# Nanobody mutants against an HTH cro/C1-type domain-containing protein

The target is an HTH cro/C1-type domain-containing protein: MVRVPLTAEELERGQRLGELLRSARGDMSMVTVAFDAGISVETLRKIETGRIATPAFFTIAAVARVLDLSLDDVAAVVTFGPVSTS

The starting nanobody, numbered sequentially along its chain: EVQLVESGGGLVQPGGSLRLSCAASGFIVPYIKISWVRQAPGKGLEWIGRIGIFGEIIYNPSLESLVTISRDNSKNTLYLQMNSLRAEDTATYYCARAANRATGPGNIADLVVWGQGTTVTVSS

All structures and outcomes here are computed rather than measured, and real binding may differ.

## 1. I32Q

Could I32Q give the starting binder a tighter hold on the target?

Prediction: No, a far looser hold. In CDR1, Ile32 rests against the target's Ser23, but with glutamine the binder cannot be placed reliably. A compact, nonpolar side chain may suit this spot better. The starting sequence remains the working design.

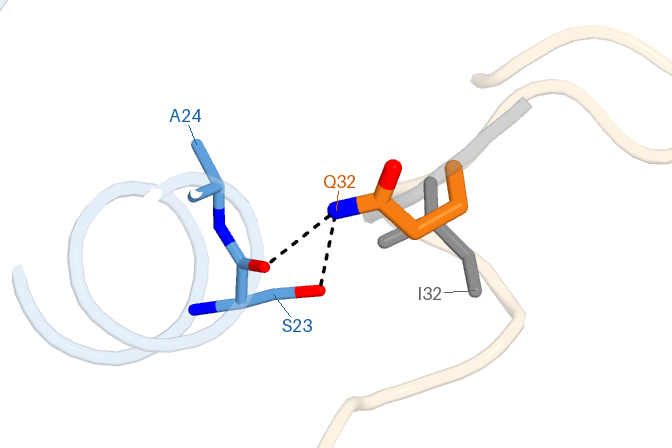
I32Q beside target Ser23 and Ala24, with the old side chain gray, the new one orange and target residues blue. Throughout, dashed lines are the polar contacts of just the one model drawn; some don't hold up in repeat predictions, and the text doesn't count them.

## 2. I28V+N100H

Does I28V+N100H render the binder less effective at binding the target?

Prediction: Yes, much less effective. Ile28 in CDR1 touches target Glu19, while Asn100 in CDR3 hydrogen-bonds to the target backbone at Ala24 and Leu67. The mutant has no dependable binding position, and either mutation could be responsible.

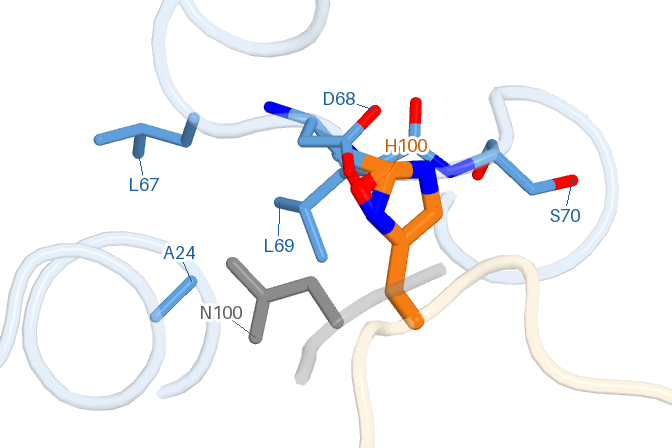
N100H near target Ala24, Leu67 and Leu69.

## 3. N100G

If you try N100G, what outcome for binding would you anticipate?

Prediction: A large decline. Glycine removes the side chain that bonds to the target backbone and nestles against target Ala24 and Leu69. No convincing complex emerges, which suggests that Asn100 anchors CDR3.

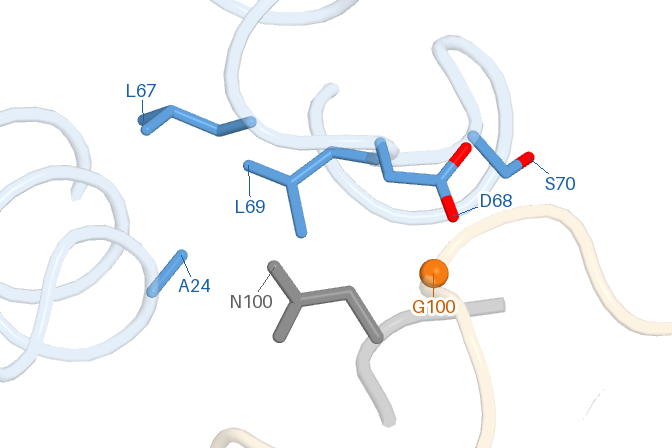
N100G beside target Ala24, Leu67 and Leu69.

## 4. Y31F+F54M

Could Y31F+F54M tighten the binder's hold?

Prediction: No, the hold stays similar. Lacking tyrosine's hydroxyl, Phe31 in CDR1 loses a hydrogen bond to target Glu19 but still lies against Glu19, Leu20, Val77 and Pro82. Met54 in CDR2 keeps the contact with target Ala76 and adds Phe80. The ring at 31 may matter more than the hydroxyl, though methionine could be offsetting a loss. Neither mutation is kept.

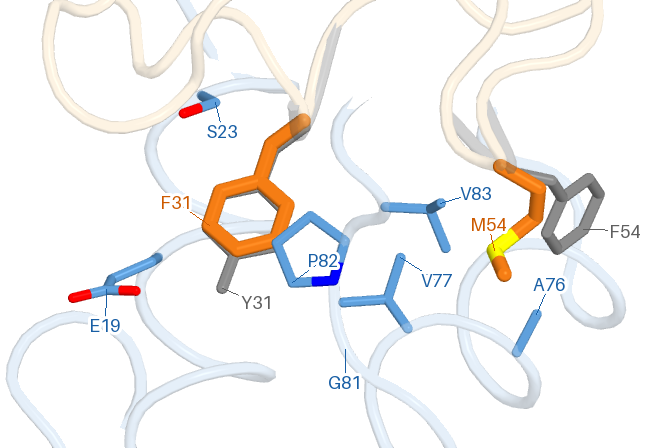
Y31F+F54M with target Glu19, Ala76, Val77 and Pro82.

## 5. A99S+N100G

Does A99S+N100G make the binder less effective?

Prediction: Yes, far less effective. Ala99 in CDR3 has no lasting target contact, and the mutant finds no clear docking position. Since N100G alone behaves likewise, the missing asparagine probably explains the result.

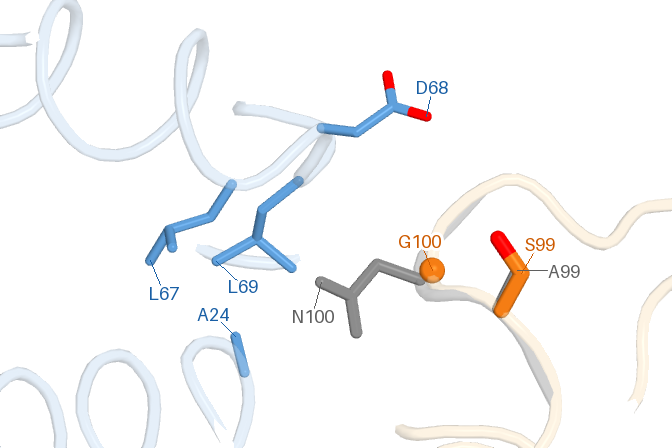
A99S+N100G laid onto the working design's pose, near target Ala24, Leu67 and Leu69.

## 6. F54L+G104D

What would you expect for binding from F54L+G104D?

Prediction: An improvement. Leu54 meets target Ala76 as phenylalanine does, and CDR3 position 104 makes no consistent contact before or after. Binder Phe27 gains a contact with target Ser23, while framework Ser70 and Arg71 give up some interactions with target Thr85. The binder may settle a little differently, but neither mutation can be credited alone. Both enter the working design.

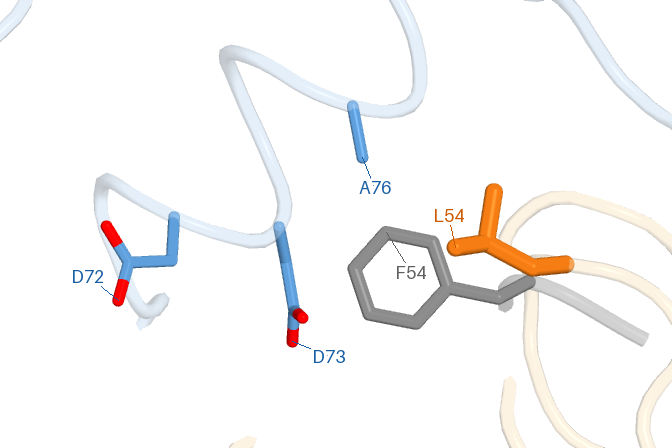
F54L near target Asp72, Asp73 and Ala76.

## 7. I28L+I51F

Could I28L+I51F give the binder a firmer grip?

Prediction: Yes, a far firmer grip. Leu28 preserves the contact with target Glu19 and the backbone hydrogen bond to Ser23. In CDR2, Phe51 presses against target Thr85, which Ile51 only grazes, and binder Tyr31 now reaches target Arg16. Leucine's different branching or phenylalanine's greater bulk could improve the fit. Both mutations are carried forward.

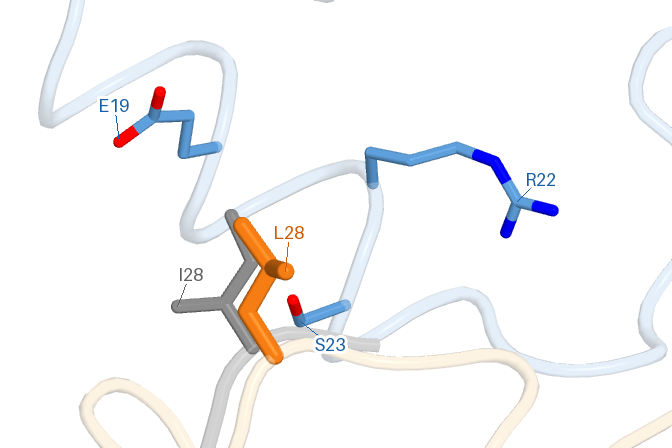
I28L beside target Glu19, Arg22 and Ser23.

## 8. L54G

Does L54G leave the binder less effective?

Prediction: Yes, less effective. Leu54 sits against Ala76 on a target helix, whereas glycine merely brushes target Val83. Binder Ile32 also loses its contact with target Ser23, and binder Arg97 its bond to target Ala24. A hydrophobic side chain at 54 seems to steady the wider interface, and leucine stays.

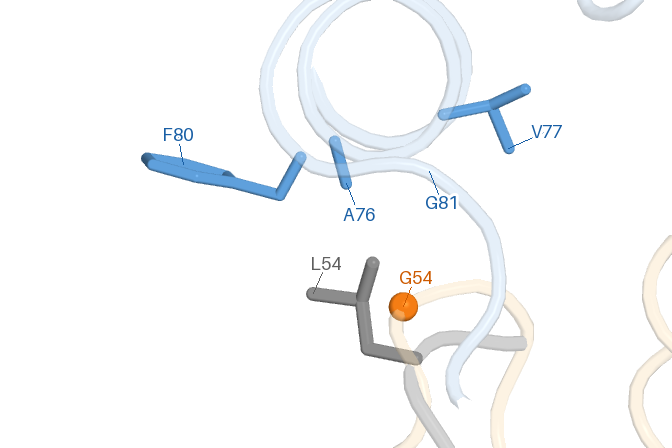
L54G with target Ala76, Val77 and Phe80.

## 9. I34M

If you try I34M, how would you expect binding to respond?

Prediction: An improvement. Neither isoleucine nor methionine at this CDR1 position stays in touch with the target, so the contacts do not explain the gain. An effect on the nanobody's internal packing is one possibility. Met34 joins the working design.

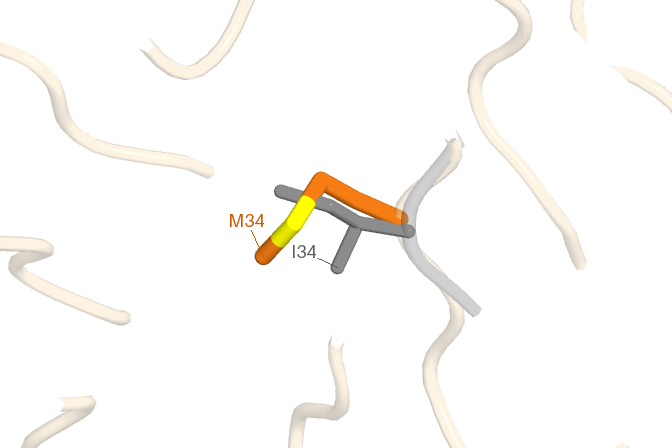
I34M, with no target residue close enough to draw.

## 10. Y31K+I53N

Could Y31K+I53N strengthen the hold on the target?

Prediction: No, the hold is much looser. Tyr31 lies across target Arg16, Glu19, Leu20 and Val77, and Ile53 in CDR2 meets target Asp73 and Val77. The mutant cannot be positioned with confidence, perhaps because lysine and asparagine cover the nonpolar parts of these helices poorly. Their separate effects are unknown.

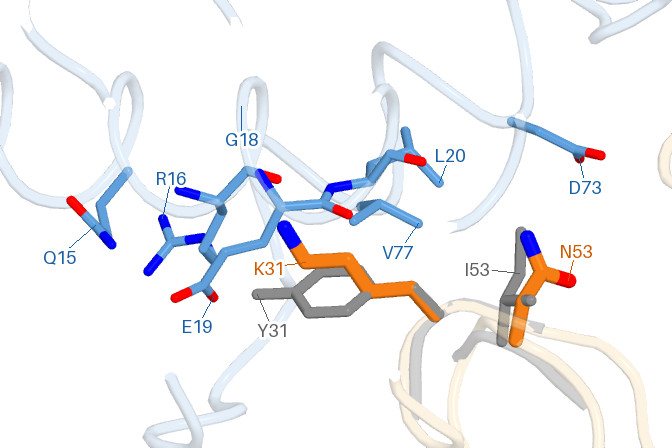
Y31K+I53N laid onto the working design's pose, near target Arg16, Glu19, Leu20, Asp73 and Val77.

## 11. P30T+I32R

Does P30T+I32R reduce the binder's effectiveness?

Prediction: Yes, greatly. In CDR1, Thr30 touches target Pro82, where the working design's proline has no stable contact. Arg32 trades packing against target Ser23 for a hydrogen bond to its backbone. Binder Leu54 gains a backbone bond with target Val83, but framework Val2 lets go of target Gly26 and Asp27. As with I32Q, losing isoleucine may be costly, though so may losing proline's rigidity.

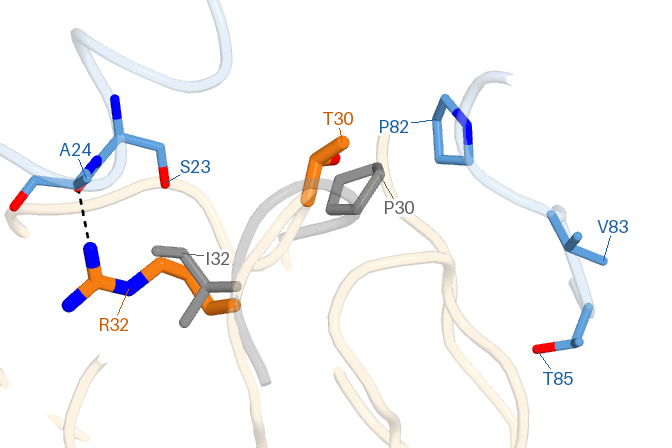
P30T+I32R with target Ser23, Ala24, Pro82 and Val83.

## 12. G26Q

What outcome would you anticipate from G26Q?

Prediction: A decline. This CDR1 position only skims target Arg22 with either residue, but binder Val2 loses its contacts with Gly26 and Asp27 in a target loop. The binder's glycine may permit a backbone shape that keeps Val2 in place, and it is retained.

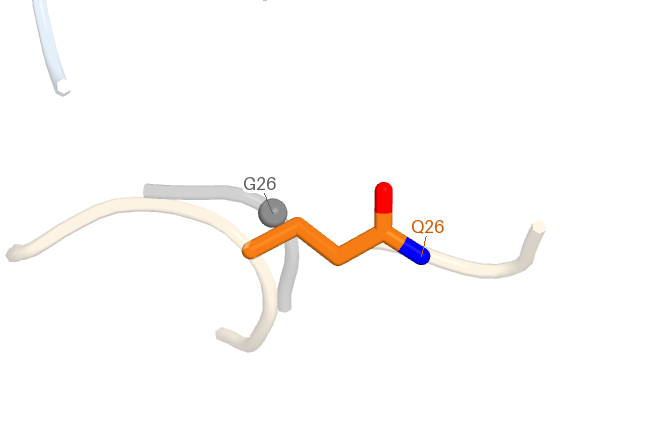
G26Q, with no target residue near enough to show.

## 13. Y31E

Could Y31E give the binder a tighter hold?

Prediction: No, a far looser one. Glu31 touches target Glu19, Leu20 and Ser23 but no longer reaches Arg16 or Val77. Where tyrosine offers target Glu19 a hydrogen bond, glutamate brings a second negative charge. Repulsion and the missing ring probably both contribute.

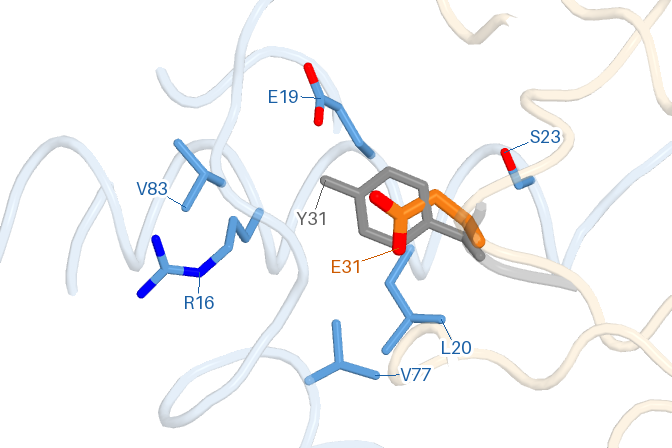
Y31E among target Arg16, Glu19, Leu20, Ser23 and Val77.

## 14. Y31K+N100H

Does Y31K+N100H render the binder less effective?

Prediction: Yes, much less effective. The binder gives up both the ring that covers target Leu20 and Val77 and the amide that bonds to target Ala24 and Leu67. No trustworthy bound arrangement remains, plausibly because CDR1 and CDR3 each lose an anchor.

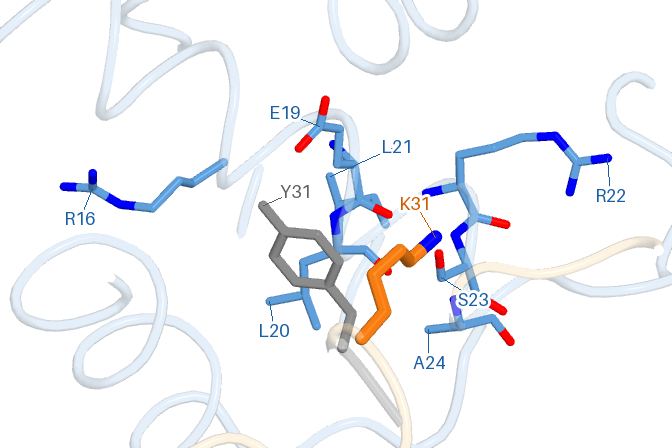
Y31K laid onto the working design's pose, beside target Arg16, Glu19 and Leu20.

## 15. N100F

If you try N100F, what would you expect for binding?

Prediction: A steep decline. Phe100 fits against target Leu20, Ala24 and Leu69 but cannot make asparagine's hydrogen bonds. Binder Lys33 also loses its salt bridge to target Asp73, and binder Arg97 and Arg101 lose bonds to the backbone of target Ala24 and Asp68, respectively. Hydrophobic bulk appears to be a poor substitute for a small, well-placed amide.

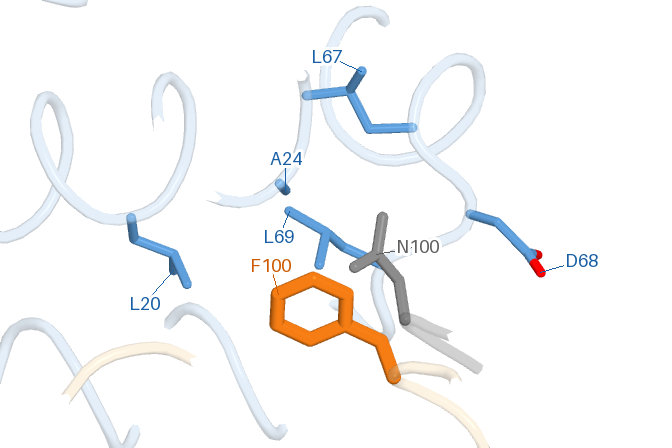
N100F with target Leu20, Ala24, Leu67 and Leu69.

## 16. R101N

Could R101N tighten the binder's grip?

Prediction: No, the grip stays similar. Asn101 in CDR3 loses arginine's salt bridge with target Asp68 but retains the packing and the backbone hydrogen bond there. The charge pairing therefore seems dispensable. The working design keeps Arg101.

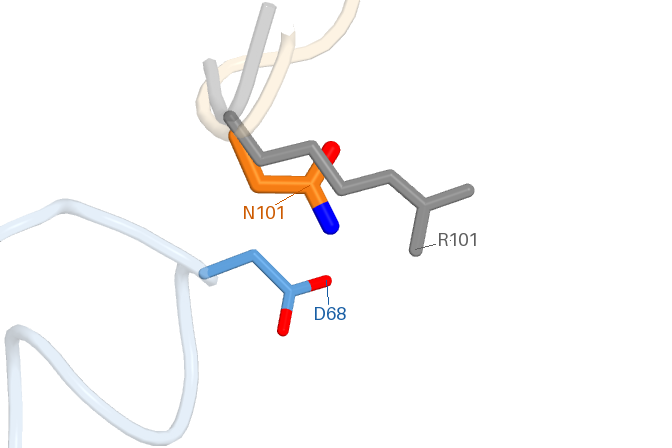
R101N beside target Asp68.

## 17. Y31K+R101H

Does Y31K+R101H make the binder less effective on this target?

Prediction: Yes, far less effective. Tyr31 spans target Arg16, Glu19, Leu20 and Val77, and Arg101 pairs with target Asp68, but the mutant's placement is too uncertain to assign contacts. Because position 101 tolerates asparagine, Y31K is the likelier cause, although histidine is untested alone.

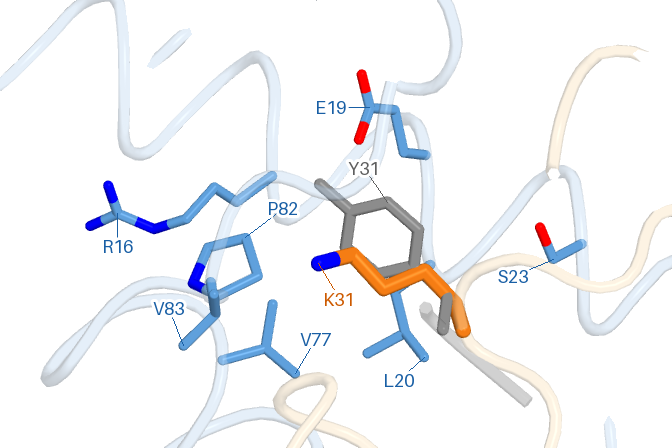
Y31K near target Arg16, Glu19, Leu20 and Val77.

## 18. L28V+Y31F

What would you anticipate for binding with L28V+Y31F?

Prediction: A large decline. The shorter Val28 keeps its backbone bond to target Ser23 but loses contact with Glu19. Phe31 maintains the ring contacts and adds target Pro82, yet cannot hydrogen-bond to Glu19. Binder Leu54 also picks up target Phe80. Since Y31F is tolerated alongside F54M, the cause may be valine, or the loss of both interactions with target Glu19 at once.

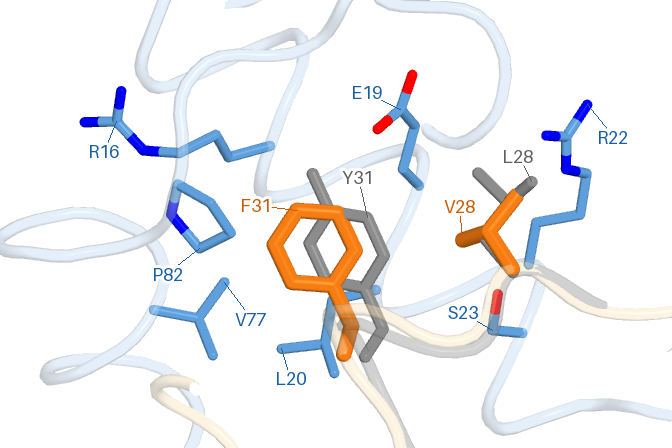
L28V+Y31F with target Glu19, Ser23, Val77 and Pro82.

## 19. V112D

Could V112D give the binder a stronger hold?

Prediction: No, the hold is about the same. Neither residue at this CDR3 position consistently meets the target. Binder Asn100 gains a contact with target Asp68, binder Arg101 loses its salt bridge and backbone bond there, and binder Arg97 loses its bond to target Ala24. These shifts seem to have little net effect, and the mutation is not kept.

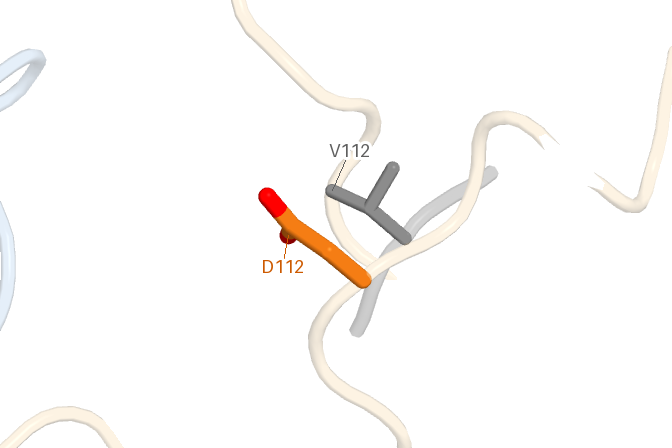
V112D, with no target residue close enough to appear.

## What the target wants from a binder

The best design carries I28L+I34M+I51F+F54L+G104D. It is predicted to bind far better than the start, with a confidently modelled interface.

Its sequence is: EVQLVESGGGLVQPGGSLRLSCAASGFLVPYIKMSWVRQAPGKGLEWIGRFGILGEIIYNPSLESLVTISRDNSKNTLYLQMNSLRAEDTATYYCARAANRATDPGNIADLVVWGQGTTVTVSS

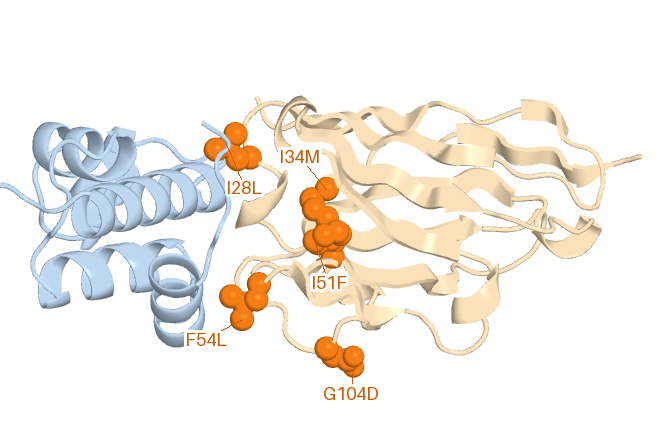
The final complex, with the target pale blue, the binder pale orange and side chains that differ from the start as orange spheres.

The predictions favor an aromatic ring at binder position 31, where tyrosine spans target Arg16, Glu19, Leu20 and Val77, and asparagine at 100, bonding to the target backbone at Ala24 and Leu67. Around these anchors they favor hydrophobic side chains on the target's helices: binder Leu28 against Glu19, Ile32 against Ser23, Ile53 against Asp73 and Val77, and Leu54 against Ala76 and Val77. Support for the binder's Leu28, Phe51, Ile53 and Asp104 comes only from paired mutations, whereas Met34 and Gly26 are favored individually despite little or no target contact.

Binder Lys33 supplies a salt bridge to target Asp73 and binder Arg97 bonds to the target backbone, though neither is tested by mutation. Positions 101 and 112 allow some freedom. The predictions argue against a charge at 31, long polar side chains at 32, glycine at 54, glutamine at 26, glycine or a ring at 100, and probably valine at 28.